Engineer: The target is the ribosomal N-acetyltransferase YdaF from Pseudomonadota: MIGSVGLFKWNPGWRCCTLGYELARSRQGQGLMSEALRAALAWGFKHMALNRIEAQVHPDNQASLTLLERLGFKVEGRARQAGFWLGRYQDLVNLSLLREESALAAAV

The starting design is an antibody Fv: VH: QVQLVQSGAEVKKPGASVKVSCKGSGYSFSAGILHWVRQAPGQRLEWIGEILLIFGFTKYNQKFKGRVTLTVDISASTAYMELSSLRSEDTAVYYCARYVFDDNGPIGLAIWGQGTLVTVSS VL: DVVMTQSPLSLPVTPGEPASISCRSSQSLVSRNGLFYLNWYLQKPGQSPQLLIYGVSNRASGVPDRFSGSGSGTDFTLKISRVEAEDVGVYYCMQDLFSEDTFGQGTKVEIK

In silico complex, binder last:
Amino acid sequence: MIGSVGLFKWNPGWRCCTLGYELARSRQGQGLMSEALRAALAWGFKHMALNRIEAQVHPDNQASLTLLERLGFKVEGRARQAGFWLGRYQDLVNLSLLREESALAAAV
Amino acid sequence: QVQLVQSGAEVKKPGASVKVSCKGSGYSFSAGILHWVRQAPGQRLEWIGEILLIFGFTKYNQKFKGRVTLTVDISASTAYMELSSLRSEDTAVYYCARYVFDDNGPIGLAIWGQGTLVTVSS
Amino acid sequence: DVVMTQSPLSLPVTPGEPASISCRSSQSLVSRNGLFYLNWYLQKPGQSPQLLIYGVSNRASGVPDRFSGSGSGTDFTLKISRVEAEDVGVYYCMQDLFSEDTFGQGTKVEIK
């Protein structure tokens, strides 16, 4: 069990999409999520012709921030009160990965 | 470590369909990309297509467009290749193979099934 | 489609001698990020293919150091510094840069 992964908000004209996933608590599940993310990113670059893949992560979610940075994502900013849950507005960290920056980009 | 075990040999008549299974063992089966490759007697390896296992997204060799379907049953850790409208030219050994990545990027088709002979004869 | 062309198609060798196999692609295999997407596979008699070399020059796990790959752009080479009896089989180059993967014709290496 590796949790869930999604690519959504695909804009083929701008060649971008948003990555979403739920990181498992166990180290085995986090390693499996890393494998699944590498496969999904490589697919997006090769077969969906993506140039840019975006992600949003809660600022307290250090495991996801570390994983995304290891995959080559860069922080672009902090969106103030961009989400609402647990009865309150919460910030989200915006990250992105560009084709030119990724070892996973196979296609020209 | 993922191992890939394929279904047994099949004999089919022209016009029929065949569905070859590829069962993975190990926790990482759905976390990757699976390729299908065939080899007709005495001929080179020929790429059929690939499937992103977690989403079921597929890409096919245009030669097989409309005749091949790749699917996955994640709960059973099993992928399938179905080839329809079989011709004698489709007689081949069909392989599944897992594409592997490491921290530095793509590696390649590092894990192969044992192959499934499909014979198409009248 | 990208055409992969191997030379020679048949390569009889004497054990202990070097062997060299050429692979040429119809299009450059260098991507914008500077990485090469050229792999080599060995299919021993009666077996499934096995990965030997990936990314032009990286040996896969368990592959002896007598195997080496080199090349760039459209021209690539697999070398075996000293052929052993277990090295017999058909060697394939393969590109996975473009949307459809393609293999070369294969080079049959056999002991003479």

How does it sit?

Analyst: All structures and outcomes here are computed, not measured. Numbering runs sequentially along each chain. VH covers a target helix, with Ile33, Leu52 and Phe101 around the target's Ala39, and Glu50, Phe57 and Lys59 against its Trp43. VL holds the target's C-terminal tail and Lys46.

Engineer: Would VH Asp103Tyr be a step backward?

Analyst: No, the prediction is more like standing still. A salt bridge to target Arg38 gives way to a glancing contact, apparently at little cost. The starting sequence remains the working design.

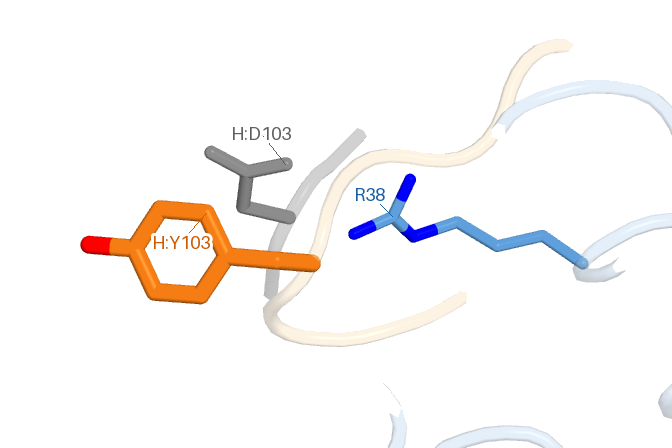
VH Asp103Tyr beside target Arg38, with the old side chain gray, the new one orange and the target blue. Only one of the repeated predictions is pictured each time, with dashes for its possible hydrogen bonds; some don't hold up in repeat predictions, and the text doesn't count them.

Engineer: How does VH Ser28Gly/VL Ser31Asn/VL Leu97Phe alter recognition?

Analyst: Predicted recognition improves, and this becomes the working design. VL Asn31 hydrogen-bonds to the backbone of target Ala105, which serine only grazes. VL Phe97 keeps the packing on target Ala106 and Ala107 and pairs backbones with the latter. VH position 28 stays peripheral. A firmer hold on the tail is plausible, though no mutation earns individual credit.

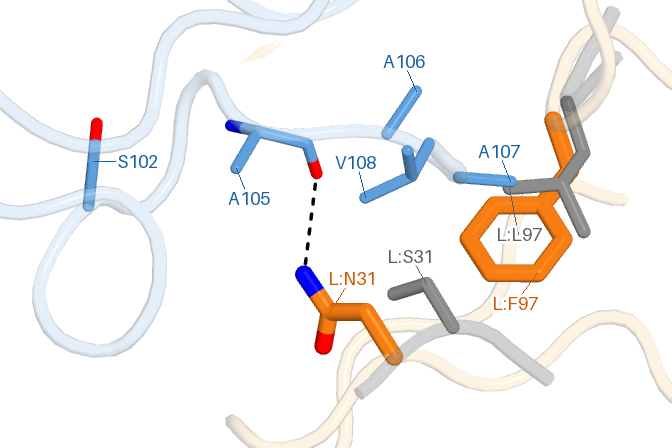
VL Leu97Phe/Ser31Asn with target Ser102 and Ala105 through Val108.

Engineer: Would VH Phe57Leu/VL Ser99Thr be preferred over the working design?

Analyst: No, neither is predicted to bind better. Leucine rests on target Trp43 as phenylalanine does, suggesting the ring is dispensable. Threonine, like serine, only brushes target Lys46 and His47.

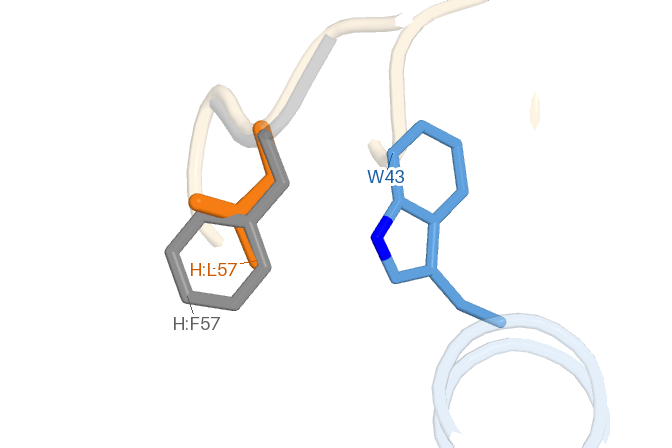
VH Phe57Leu beside target Trp43.

Engineer: Would VL Leu35Asn set the binder back?

Analyst: No, expected binding holds level. Packing on target Ala103 fades to light contact with it and Ser102, so leucine seems to contribute little. The working design is unchanged.

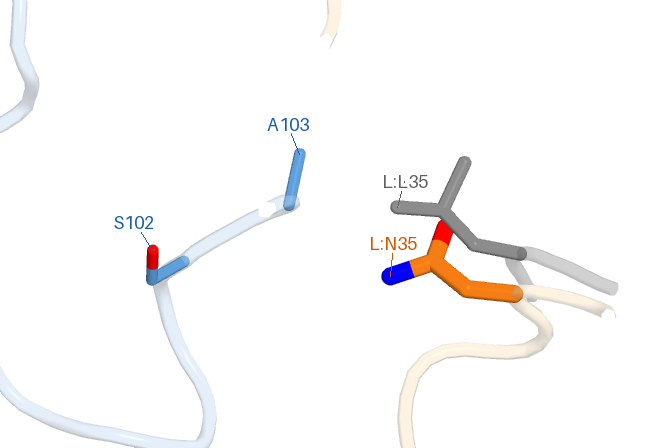
VL Leu35Asn near target Ser102 and Ala103.

Engineer: What does VH Tyr27Asn/Asp102Gln/Asp103Tyr do to recognition?

Analyst: Modelled recognition is about the same, so none is kept. Tyr103 replaces the salt bridge with hydrogen bonds to target Ser34, Arg38 and Arg70, plus packing. Asn27 gives up packing on target Gln28 and Leu32, while Gln102 remains marginal. Gains and losses may cancel.

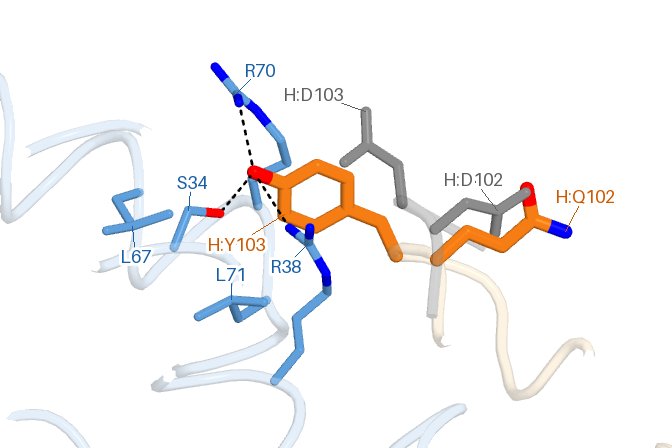
VH Asp103Tyr/Asp102Gln with target Ser34, Arg38, Arg70 and Leu71.

Engineer: Would VL Leu35Val be favored for engaging the target?

Analyst: Yes, it is predicted to bind better and carries forward. Valine still sits against target Ala103. Nearby, VL Asn31 gains a hydrogen bond to the backbone of target Ser102, while VL Asn33 trades its own for packing. The shorter, branched side chain may let the loop settle against the tail.

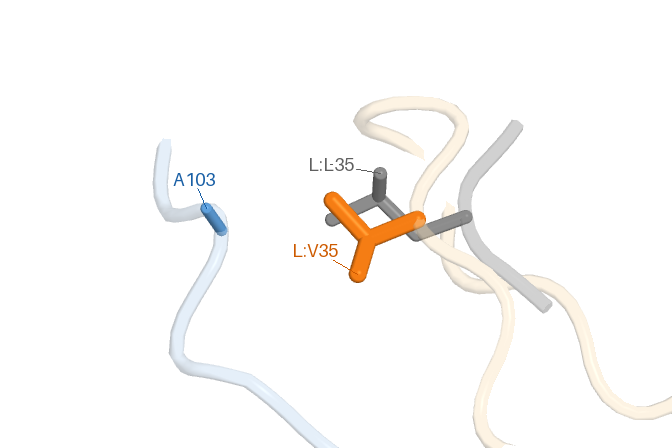
VL Leu35Val beside target Ala103.

Engineer: Is VL Ser99Thr alone a step backward?

Analyst: No, computed binding stays put, and serine remains. The extra methyl group leaves contact with target Lys46 and His47 just as faint.

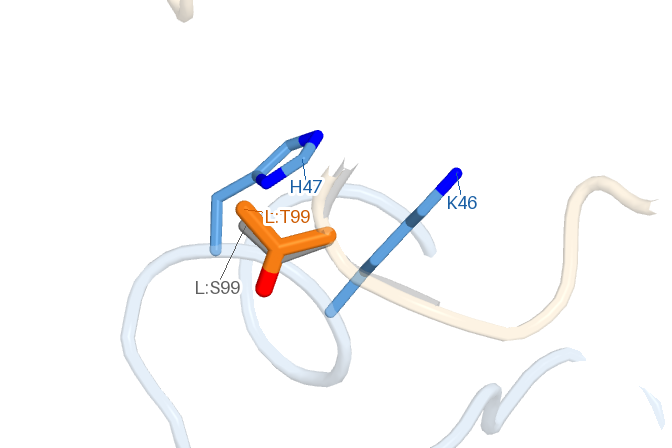
VL Ser99Thr near target Lys46 and His47.

Engineer: How does recognition respond to VH Phe101Tyr/VL Ser99Thr?

Analyst: It is essentially unchanged in the prediction, so neither is adopted. Tyrosine covers the same target residues, Arg38, Ala39, Ala42 and Leu104, with no evident partner for its hydroxyl. Threonine stays at the fringe.

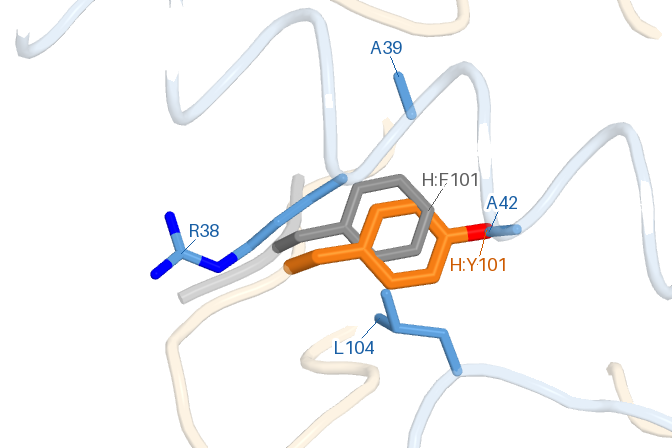
VH Phe101Tyr among target Arg38, Ala39, Ala42 and Leu104.

Engineer: Would VH Ser30Asp/Asp103Asn beat the working design?

Analyst: No, their predicted binding is comparable. Position 30 skims target Ile2 either way. Asn103 hydrogen-bonds to target Arg38 in place of the salt bridge, again suggesting that the charge is optional.

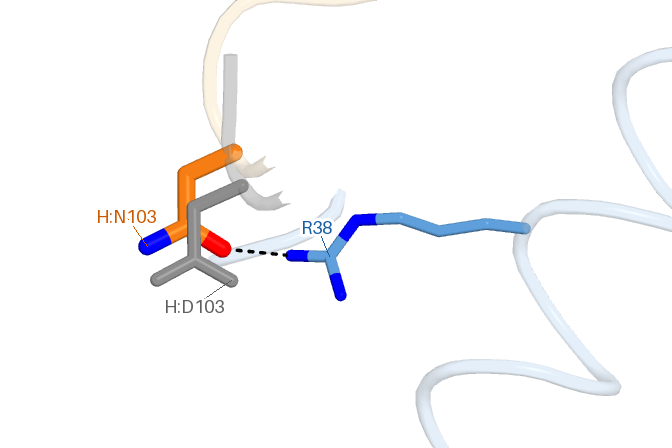
VH Asp103Asn beside target Arg38.

Engineer: Would VH Asp102Thr/VL Asn31Tyr/VL Val35Asn lose ground?

Analyst: Yes, predicted binding worsens, and the variant is dropped. VL Tyr31 lies against target Arg99 and Ala105 but forfeits the hydrogen bonds to the tail's backbone. VL Asn35 swaps packing on target Ala103 for a hydrogen bond, and VH Thr102 loses a backbone bond to target Arg38. Neighboring VL contacts also lapse, so a disturbed CDR-L1 loop is a likely contributor.

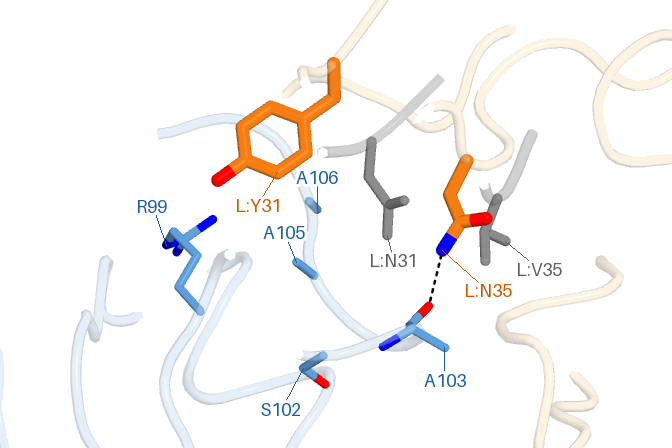
VL Asn31Tyr/Val35Asn with target Arg99, Ser102, Ala103 and Ala105.

Engineer: How does VH Phe55Leu/VL Tyr37Phe change recognition?

Analyst: Computed recognition improves, and both join the working design. VL Phe37 loses tyrosine's hydrogen bond to the backbone of target Ala103 but lies against Ala105 as well as Ala106. VH Leu55 keeps target Leu7 while releasing Val5 and Gly6. With so much lost, the contacts do not readily explain the gain.

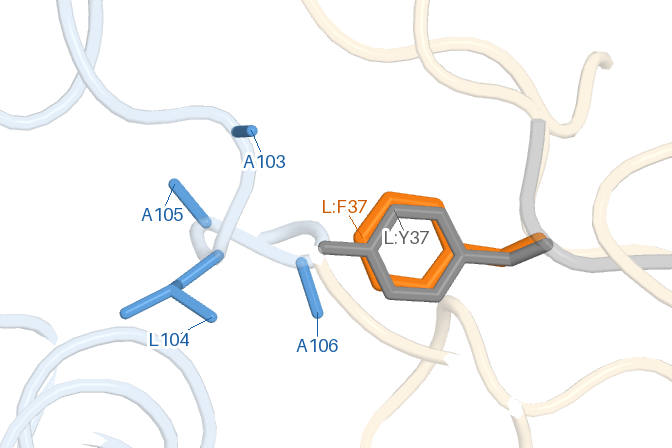
VL Tyr37Phe with target Ala103 through Ala106.

Engineer: Would VH Leu52Asp/VL Asn31Asp be the preferred binder?

Analyst: No, the working design is predicted to bind far better. VH Asp52 loses target Ala39 and Ala40, keeping only Trp43, and puts a charge on a nonpolar helix face. VL Asp31, lacking asparagine's amide donor, loses the bonds to the backbone of target Ser102, Ala103 and Ala105. Either change could be costly.

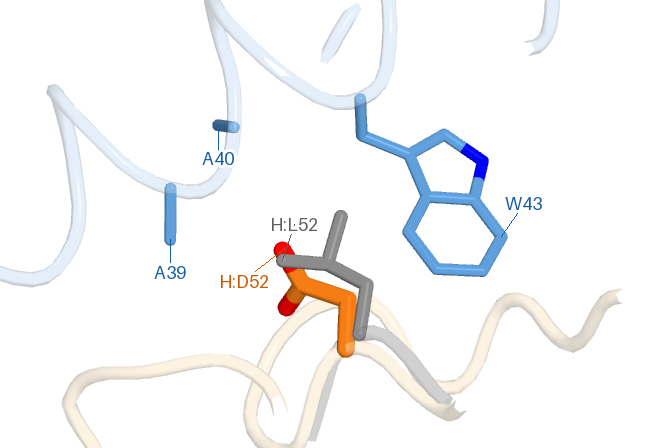
VH Leu52Asp with target Ala39, Ala40 and Trp43.

Engineer: Would VH Ala31Phe/Glu50Leu/Ile54Gly be a step backward?

Analyst: Yes, a large one in predicted binding, so none is retained. Phe31 reaches target Ile2 but loses the backbone bond to Ala36. Leu50 still meets target Trp43 but cannot replace glutamate's salt bridge to Lys46 or hydrogen bond to His47. Gly54 has no side chain to cover target Ile2 and Val5. Their shares of the loss cannot be separated.

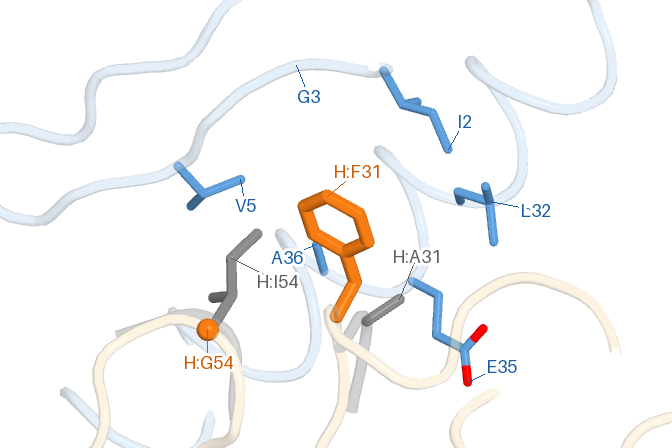
VH Ala31Phe/Ile54Gly with target Ile2, Val5, Glu35 and Ala36.

Engineer: How does VL Asn31Leu affect recognition?

Analyst: Predicted recognition worsens, so asparagine stays. Leucine is similar in size, but its side chain cannot hydrogen-bond and merely skims the tail. The backbone pairing of VL Phe97 with target Ala107 also disappears. This single mutation suggests that the amide anchors the tail.

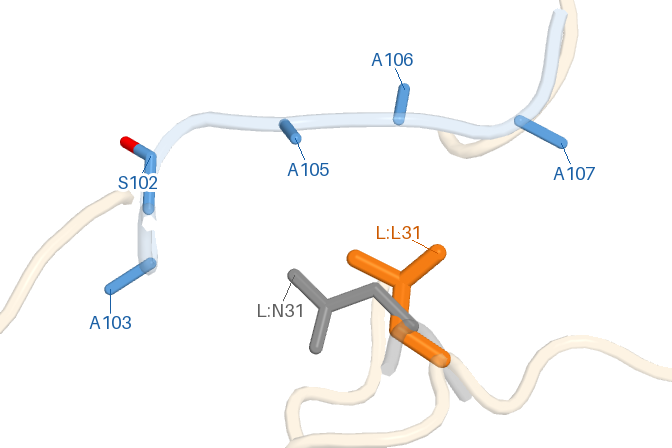
VL Asn31Leu with target Ser102, Ala103 and Ala105 through Ala107.

Engineer: Would VH Gly56Ser/VH Asp102Thr/VL Ser99Thr be chosen over the working design?

Analyst: No, neither has a predicted edge. VH position 56 makes no lasting contact, and VL position 99 hardly any. VH Thr102 loses the backbone bond to target Arg38, and VH Glu50 its bridge to target Lys46. New contacts, including VH Tyr27 bonding to target Gln28, may compensate.

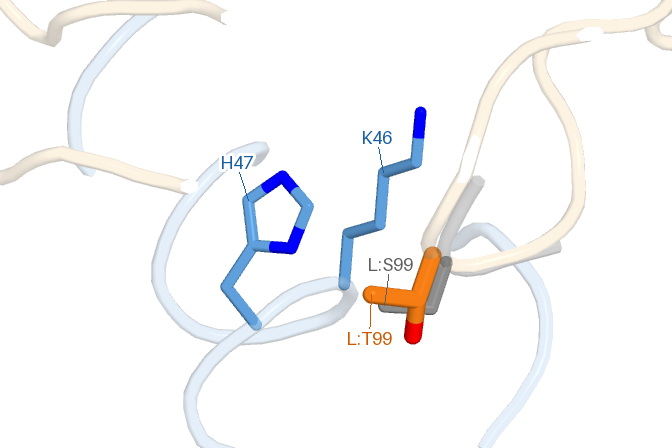
VL Ser99Thr beside target Lys46 and His47.

Engineer: Is VH Phe57Leu/VH Asp102Ser/VL Glu100Pro a setback?

Analyst: No, modelled binding stands still, as does the working design. VH Leu57 keeps target Trp43, VH Ser102 keeps the backbone bond to target Arg38, and VL position 100 stays out of regular contact. The VH Glu50 salt bridge again disappears without evident cost.

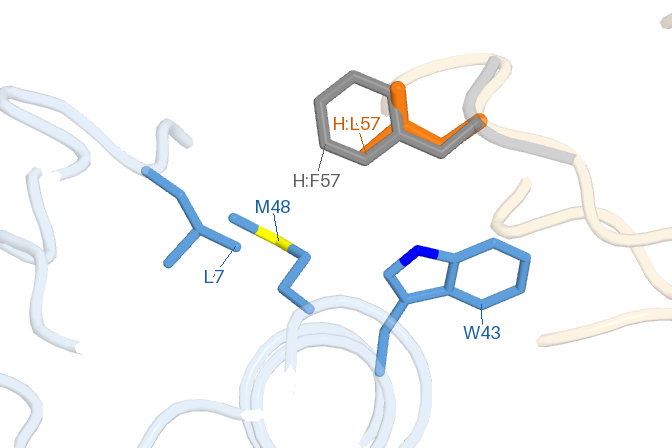
VH Phe57Leu with target Leu7, Trp43 and Met48.

Engineer: Which design comes out best overall?

Analyst: The one carrying VH Ser28Gly/Phe55Leu and VL Ser31Asn/Leu35Val/Tyr37Phe/Leu97Phe. It is predicted to bind far better than the start, with a confidently modelled interface. Its sequence is: VH: QVQLVQSGAEVKKPGASVKVSCKGSGYGFSAGILHWVRQAPGQRLEWIGEILLILGFTKYNQKFKGRVTLTVDISASTAYMELSSLRSEDTAVYYCARYVFDDNGPIGLAIWGQGTLVTVSS VL: DVVMTQSPLSLPVTPGEPASISCRSSQSLVNRNGVFFLNWYLQKPGQSPQLLIYGVSNRASGVPDRFSGSGSGTDFTLKISRVEAEDVGVYYCMQDFFSEDTFGQGTKVEIK

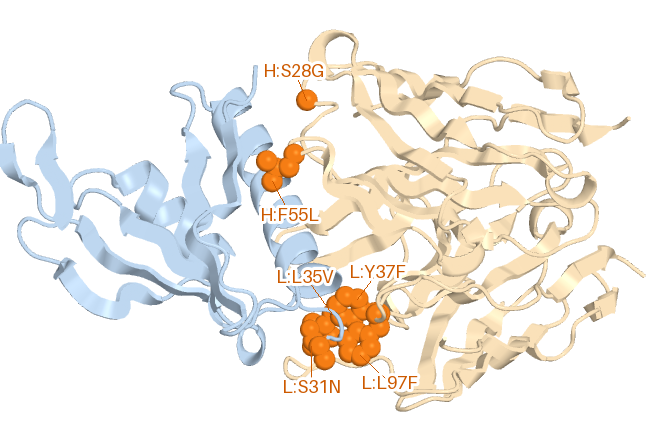
The whole final complex, with the target pale blue, the binder pale orange and side chains that differ from the start as orange spheres.

Engineer: What does this target want from a binder?

Analyst: The predictions favor nonpolar cover for the target helix around Ala39 and Trp43, supplied by VH Ile33, Leu52, an aromatic ring at 101, and phenylalanine or leucine at 57. Alongside, VH Ala31 fits close to the helix, VH Glu50 meets target Lys46 and His47, and VH Ile54 and Leu55 cover the target's N-terminal segment.

For the tail, they favor an amide at VL position 31 to bond with the exposed backbone, surrounded by VL Val35, Phe37 and Phe97 against the target's alanines. VH positions 102 and 103 and VL position 99 tolerate several or, at 99, conservative changes without predicted gain.

They argue most directly against replacing VL Asn31. On evidence from combined mutations only, they also discourage a charge at VH position 52, bulk at VH position 31, and stripping VH Glu50 of its polarity or VH Ile54 of its side chain.